Student: The target is a MaoC-like domain-containing protein from Dialister: MAEGDAFRHFYKGESMKELMKALCTAWKEEWQGMVMGGLRYSRGEGDTYEPCKVSCSGRRIFRVRVTKGTAAMSILLFPPSQKAGKERNGEGALWRRFSAEEVRSFSLSLGDHNAIHQTPRPVVSGFQIVLALAEGKNFNTFHIRFHHPLYAGEAVYLKQEGKTIYGFSQVLCFEAVIE

The starting minibinder is: SPEKFEELFDRLMELFEDNEDFQEILRKAQRKMKKAKRKKDEDDDYDFDDILFELLLEVLDEIANSDDGTEEDIRKAREIKFDMMELEFDDFEQ

Predicted starting complex, target first:
């Protein structure tokens, strides 16, 4: 029985956060300053007490994967782009803002030492966006792509078209499919 | 592995064949791809796959941010970018 058992109690955000912490613990120096271009998460049924396993590859674009039992998370790390996004009249409902304090505190909670989260105007972590989007949802897969950095303080608007959730500041920042 | 990105590039050339501004973007990218392929042939350590991947991302972003793009063009470019990312994840997980 998985339901109600304290040792088998299972929260979707906690599962992903555990994998994210493992990724941050394994963070290589050569990944400093890189931006997350995409993240893919999947899980099967049940919890596991097996330790996380991290693997990676790439020299210019890095692919990093962490697994724990039937759960897996993969990310793509890209060099930062200096190109400005095209300003969009993004439709959607106001979702939230991420304060600079909130962004820095989240990075601390993961052990995430990526320098882009430590500036006076920090970039919001892709992991933070993922956990915020996943809150309160039941799913087995989570795919997200990041098109432009989201900075602390910016208002974020969400627009859903079919299975896809689009996230806007003044530009399209991300799009996700949660199933 | 590099063949998947070359196929995606050919798909872009076909998909946007009626837009001359996008064709110019794609032709510039095609020239860069040929230059990178020659360098790959000269240097076994040259990471051709990542160069192609980054180049295609740049092309797709340029099309999606173009003033000459319709909403349909922007949607197509984002869809192709999604497919490209999924292929990369699938390839890594082999």
């Amino acid at each position: 029985m998985a339901e109600g058992d304290a040792f088998r109690h299972f929260y979707k955000g906690e599962s992903m956060k555990e994998l994210m912490k493992a990724l941050c613990t394994a963070w290589k120096e050569e990944w400093q300053g890189m931006v997350m271009g995409g993240l893919r998460y999947s899980r099967g049924e049940g919890d596991t007490y097996e330790p996380c396993k991290v693997s990676c590859s790439g020299r210019r674009i890095f692919r990093v994967r962490v697994t724990k039992g039937t759960a897996a998370m993969s990310i793509l790390l890209f060099p930062p782009s200096q190109k400005a996004g095209k300003e969009r009249n993004g439709e959607g409902a106001l979702w939230r803002r991420f304060s600079a304090e909130e962004v820095r505190s989240f990075s601390l909670s993961l052990g995430d030492h990526n320098a882009i989260h430590q500036t006076p105007r920090p970039v919001v972590s892709g992991f933070q966006i993922v956990l915020a989007l996943a809150e309160g949802k039941n799913f087995n897969t989570f795919h997200i792509r990041f098109h432009h950095p989201l900075y602390a303080g910016e208002a974020v608007y969400l627009k859903q078209e079919g299975k896809t959730i689009y996230g806007f500041s003044q530009v399209l920042c991300f799009e996700a499919v949660i199933e | 592995s590099p063949e998947k990105f070359e196929e995606l590039f050919d798909r872009l050339m076909e998909l946007f064949e009626d837009n001359e501004d996008f064709q110019e973007i794609l032709r510039k990218a095609q020239r860069k791809m040929k230059k990178a392929k020659r360098k790959k042939d000269e240097d076994d350590d040259y990471d051709f796959d990542d160069i192609l991947f980054e180049l295609l991302l740049e092309v797709l972003d340029e099309i999606a941010n173009s003033d000459d793009g319709t909403e349909e063009d922007i949607r197509k470019a984002r869809e192709i970018k999604f497919d490209m990312m999924e292929l990369e994840f699938d390839d890594f997980e082999q």

Tutor: Every structure and binding change here is a computer prediction, not a measurement.

Student: If we introduce tyrosine in place of the binder's Asp50 and leucine in place of Glu54, should we expect improvement? Both helical residues form salt bridges, with target Arg63 and Arg60 respectively, and Asp50 also hydrogen-bonds to the backbone of target Arg60 and Ile61.

Tutor: No, expect a steep decline. The candidate has no reliable predicted placement. Removing acids from this arginine-rich patch may be costly, but neither substitution is isolated.

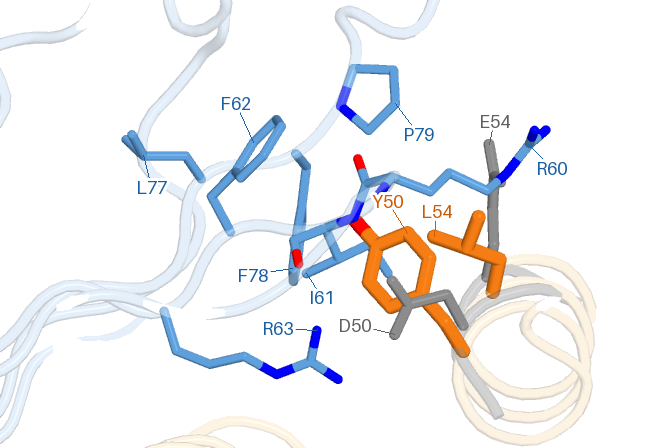
Tyr50 and Leu54, overlaid on the parent's pose near target Arg60, Ile61 and Arg63, with old side chains gray, new ones orange and target residues blue. Only one of the repeated predictions is pictured each time, with dashes for its possible hydrogen bonds; only those that persist from model to model count as bonds in the text.

Student: Binder Ile51 rests against target Arg60. Does tyrosine in its place reduce predicted affinity?

Tutor: No, it leaves it about as is. Tyr51 finds no lasting partner, so that contact seems dispensable. The starting design remains the parent.

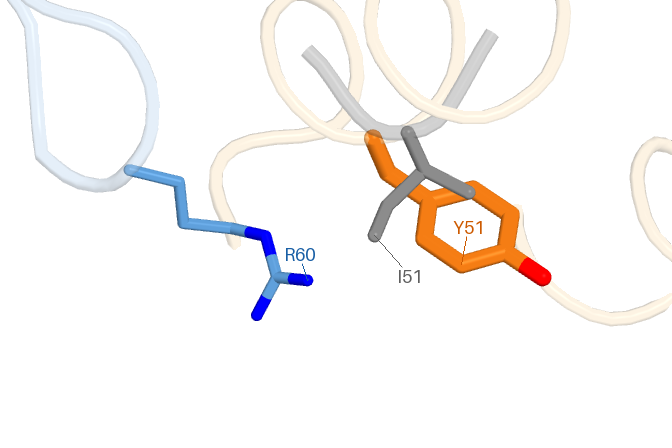
Tyrosine in place of Ile51, with target Arg60.

Student: In the binder's last helix, Arg78 touches target Leu172 and hydrogen-bonds to Arg145, while Glu88 pairs with target Arg63 and touches Leu76. Do asparagine in place of Arg78 and tyrosine in place of Glu88 impair binding?

Tutor: Yes, predicted binding is impaired. Asn78 only grazes the target. Tyr88 keeps both neighbours but cannot form a salt bridge, and binder Asp50 loses contacts too. Either substitution could be responsible.

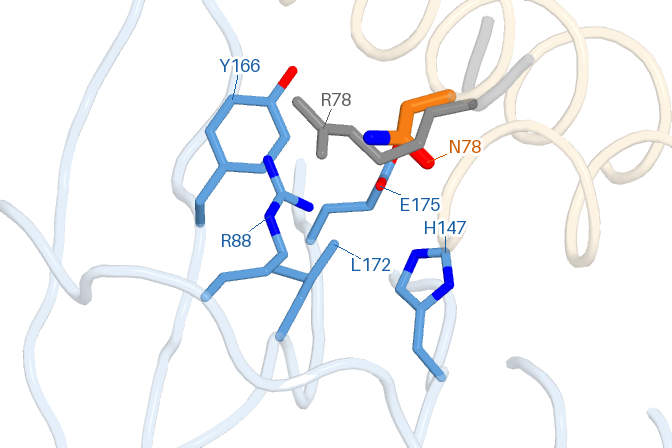
Asparagine in place of Arg78, near target Arg88, His147 and Leu172.

Student: Binder Asn65 and Ser66 both hydrogen-bond to target Lys86. If you tried tryptophan in place of Asn65 and arginine in place of Ser66, what would you anticipate?

Tutor: Essentially no predicted change. Trp65 lies against target Gly85 and His147, while Arg66 has no stable contact. New packing may offset the lost hydrogen bonds.

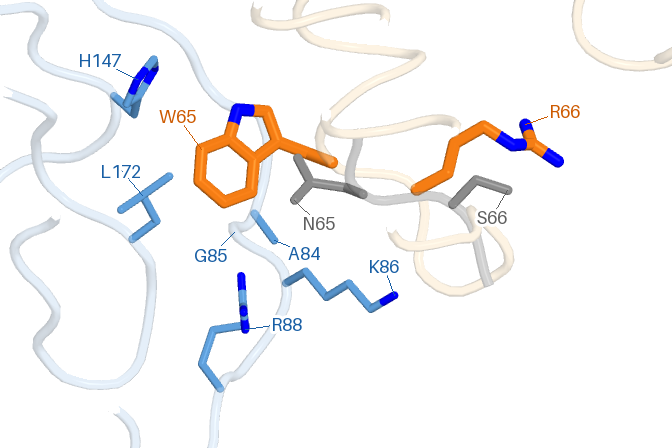
Trp65 and Arg66, near target Gly85, Lys86 and His147.

Student: Do aspartate in place of binder Phe82 and threonine in place of Glu93 hurt binding? Phe82 leans on target Arg145; Glu93 bridges target Arg40 and Arg65 and hydrogen-bonds to Ser74.

Tutor: Yes, predicted binding suffers badly, and the complex has no dependable arrangement. Threonine cannot make those salt bridges and aspartate offers little packing surface, so both are plausible causes.

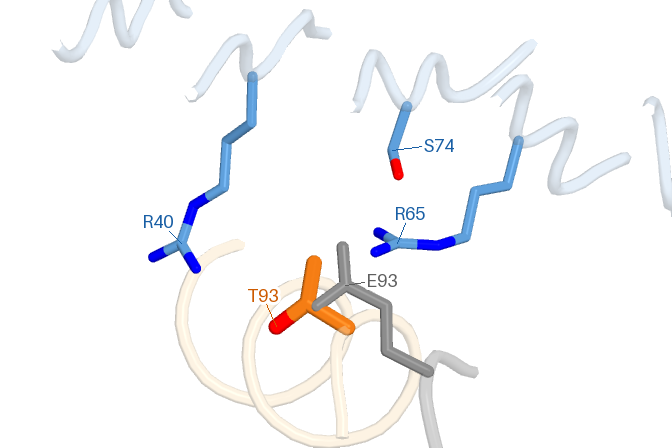
Threonine in place of Glu93, with target Arg40, Arg65 and Ser74.

Student: Asp47, in a binder loop, only brushes target Arg59 and Arg60. With proline in its place, should we expect improvement?

Tutor: Yes, improvement is expected, and this candidate becomes the parent. Pro47 settles against target Arg60, and binder Glu58 gains a backbone hydrogen bond with target Lys83. Proline restricts the backbone, which may steady the loop.

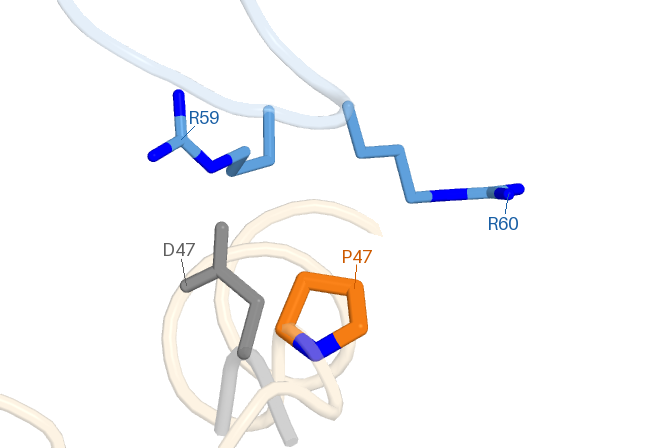
Proline in place of Asp47, with target Arg59 and Arg60.

Student: Binder Phe53 touches target Ile61 and Phe78, and Phe89 covers target strand residues including Gly38, Leu39 and Leu76. Does methionine in place of both reduce affinity?

Tutor: Yes, the prediction is weaker binding. Met53 loses target Phe78, and Met89 loses target Gly38, Leu39 and Arg145. Flat rings probably cover these surfaces better than flexible chains, though their separate contributions are unknown.

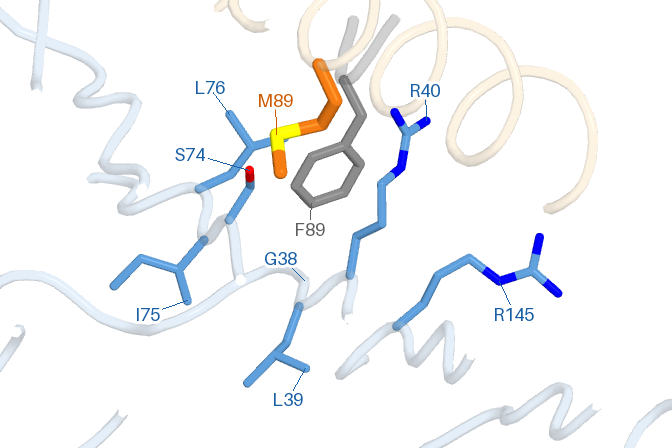
Methionine in place of Phe89, near target Gly38, Leu39 and Leu76.

Student: Do glutamate in place of binder Asp50 and glutamine in place of Asp67 impair binding? Asp50 holds the target's Arg60 loop and Arg63; Asp67 now just skims target Lys86.

Tutor: Yes, binding is predicted to weaken. Glu50 still hydrogen-bonds to the loop's backbone but loses the Arg63 salt bridge, while Gln67 stays marginal. The longer acid may fit less well.

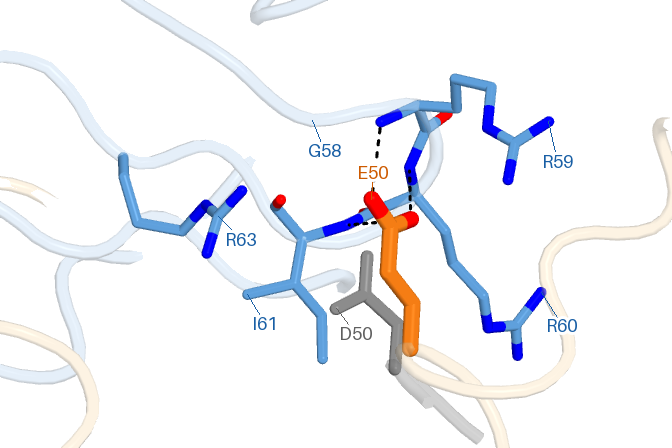
Glutamate in place of Asp50, with target Arg59, Arg60, Ile61 and Arg63.

Student: Binder Pro47 sits against target Arg60, and helical Ala64 hardly reaches target Arg88. What would you anticipate from arginine in place of Pro47 and glutamate in place of Ala64?

Tutor: A large predicted decline. Neither new residue holds a contact, and binder Ile51 also leaves target Arg60. Giving up proline's rigidity and adding positive charge near target arginines may both matter, although Glu64 could contribute.

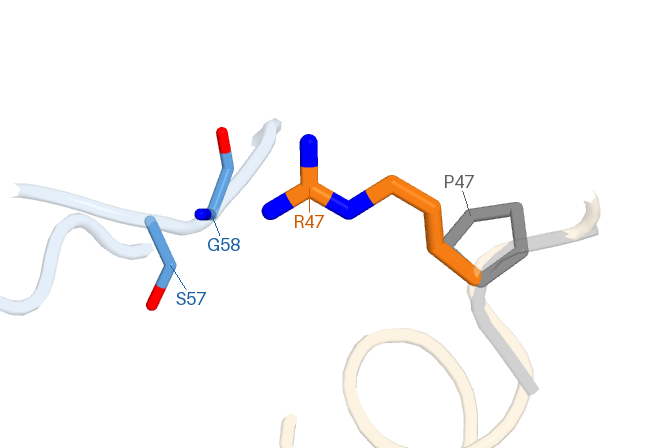
Arginine in place of Pro47, near target Ser57 and Gly58, with the old binder overlaid on the new pose.

Student: Binder Lys81 lies against target His147 and hydrogen-bonds to it. Does glutamine in its place hurt binding?

Tutor: Yes, severely, according to the prediction. Gln81 bonds to target Arg145 instead, the binder shifts, and its Pro47 and Asp50 lose contacts with target Arg60. Lysine's reach to His147 seems to help position the whole binder.

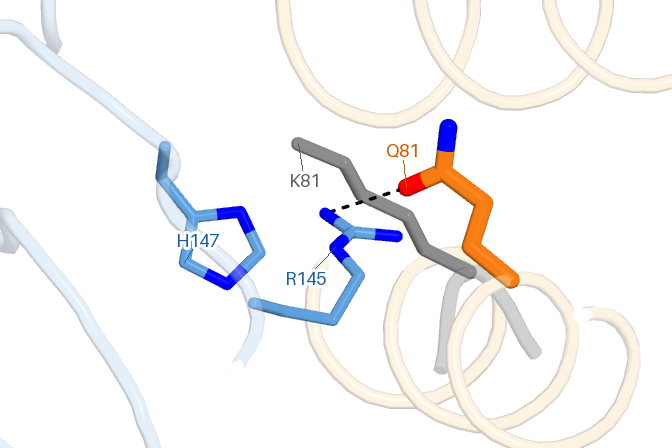
Glutamine in place of Lys81, with target Arg145 and His147.

Student: If we introduce glutamate in place of binder Asp50 and aspartate in place of Glu93, should we expect improvement? The originals pair with target Arg63, and with target Arg40 and Arg65, respectively.

Tutor: No, expect a sharp decline. Glu50 again loses target Arg63; Asp93 keeps its salt bridges but loses target Ser74. The drop exceeds that of the earlier Glu50 candidate, hinting that length matters at position 93 even when charge is kept.

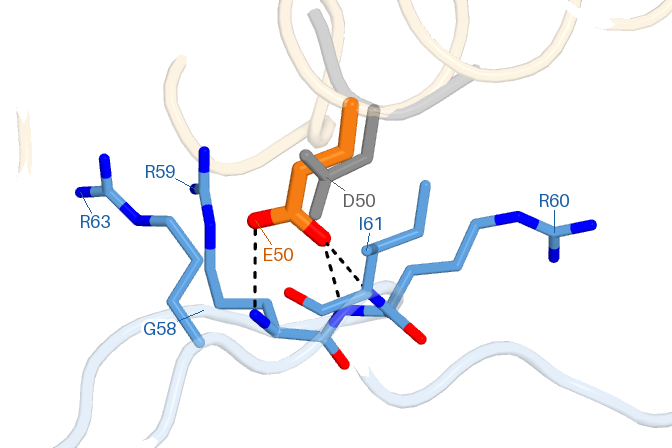
Glutamate in place of Asp50, beside the target's Gly58 to Ile61 loop and Arg63.

Student: Binder Glu88 pairs with target Arg63 and touches Leu76. Does methionine in its place reduce affinity?

Tutor: Yes, it reduces predicted affinity. Met88 touches target Ile61, Arg63 and Leu76, but that packing apparently cannot replace the salt bridge, which tyrosine also gave up.

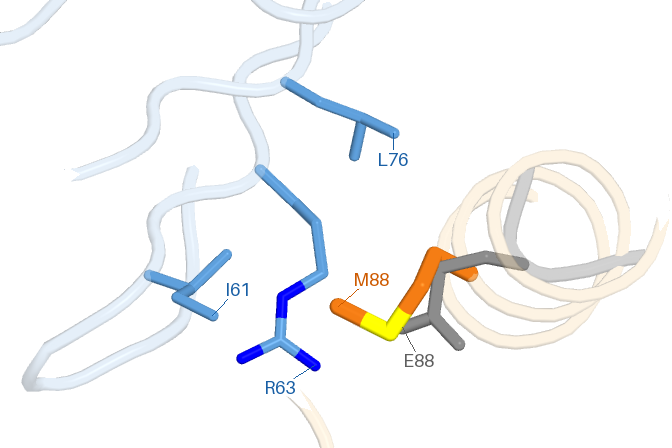
Methionine in place of Glu88, with target Ile61, Arg63 and Leu76.

Student: Binder Glu58, on a helix, has a backbone hydrogen bond with target Lys83. Does arginine in its place impair binding?

Tutor: No, predicted binding is left intact, and the parent stays. Arg58 touches target Ser81 instead. Tolerating a reversed charge suggests this acid is not essential.

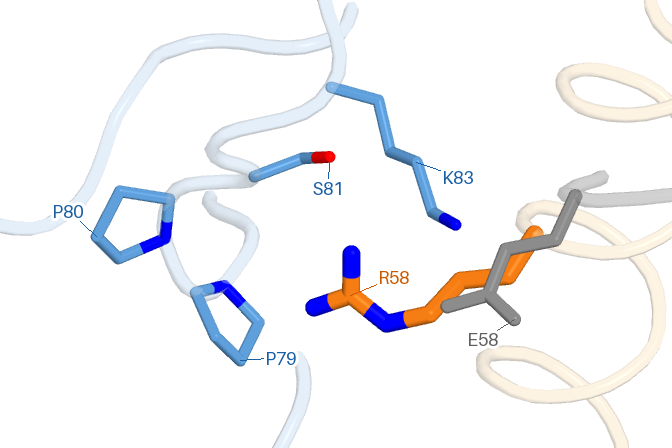
Arginine in place of Glu58, near target Ser81 and Lys83.

Student: What would you anticipate from phenylalanine in place of binder Glu58 and tyrosine in place of Glu93? The first bonds to target Lys83, the second to target Arg40, Arg65 and Ser74.

Tutor: A major predicted decline. Phe58 has no consistent contact, and Tyr93 keeps only target Arg65, without a salt bridge. Since position 58 accepts arginine, losing Glu93 is the likelier cause.

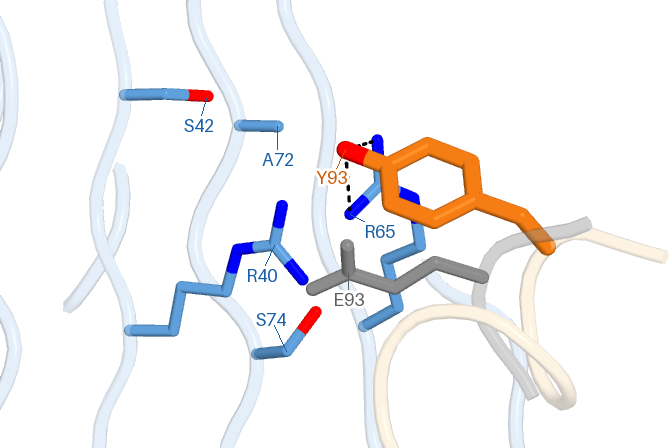
Tyrosine in place of Glu93, near target Arg40, Arg65 and Ser74.

Student: Binder Glu54 pairs with target Arg60, and Phe82 touches target Arg145 and Val177. Do leucine in place of Glu54 and arginine in place of Phe82 hurt binding?

Tutor: No, they are predicted to help, and both enter the parent. Leu54 nestles against target Arg60, Ile61 and Pro79, plausibly a good hydrophobic fit. Arg82 lies along target Arg145 despite their like charges, so its contacts offer no clear explanation. Neither earns sole credit, but the result points toward Tyr50 as the first candidate's problem.

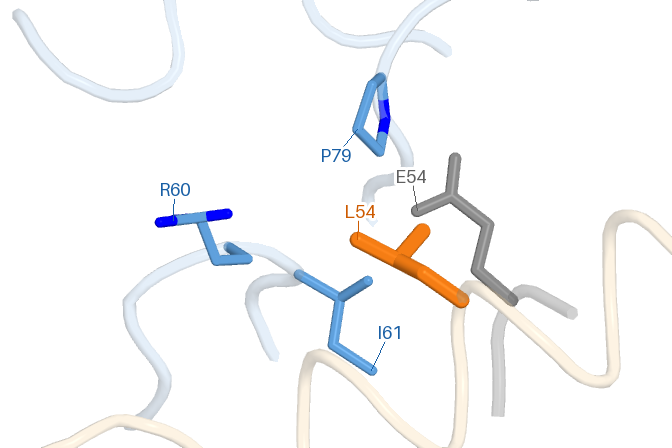
Leucine in place of Glu54, with target Arg60, Ile61 and Pro79.

Student: Binder Asp61 and Asp83, both helical, have no persistent target contacts. With histidine in place of Asp61 and glutamate in place of Asp83, should we expect improvement?

Tutor: Yes, improvement is expected, and both are kept. His61 meets target Lys83, while Glu83 stays uninvolved. Binder Glu71 gains a salt bridge with target Arg88, and Lys81 a hydrogen bond to the backbone of target Phe146. These additions may explain the gain, though glutamate also suits helices better than aspartate.

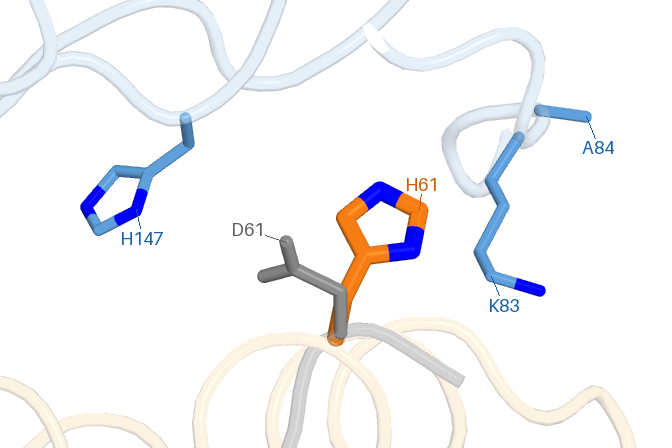
Histidine in place of Asp61, near target Lys83, Ala84 and His147.

Student: Which design comes out best overall?

Tutor: That last candidate, carrying Pro47, Leu54, His61, Arg82 and Glu83. It has a confidently modelled interface and is predicted to bind far better than the start: SPEKFEELFDRLMELFEDNEDFQEILRKAQRKMKKAKRKKDEDDDYPFDDILFLLLLEVLHEIANSDDGTEEDIRKAREIKREMMELEFDDFEQ

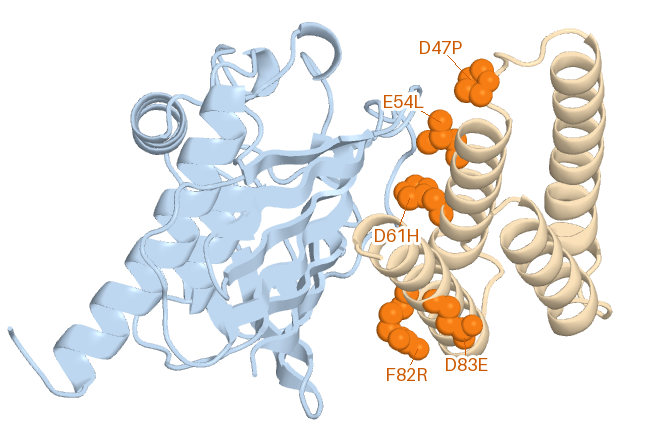
The final complex, with the target pale blue, the binder pale orange and side chains that differ from the start as orange spheres.

Student: So what does this target want from a binder?

Tutor: The predictions favor well-placed acids facing its arginines: binder Asp50 and Glu88 at target Arg63, and Glu93 between target Arg40 and Arg65. Binder Glu86 and Asp90 also pair with Arg40, though neither is varied here.

They favor hydrophobic cover alongside, with binder Phe53 and Phe89 on target Ile61, Phe78 and Leu76, joined by the unvaried Met85 and Phe92. Binder Lys81 should reach target His147, and Pro47 suits the target's Arg60 loop. Leu54 with Arg82, and His61 with Glu83, are supported as pairs. Binder positions 51, 65 and 66 look more forgiving, and 58 accepts arginine.

The predictions argue against glutamine at 81 and against neutralizing Glu88. Less certainly, because other substitutions come with them, they disfavor changing the charge or length of Asp50 and Glu93, arginine at 47, and methionine for the rings at 53 and 89.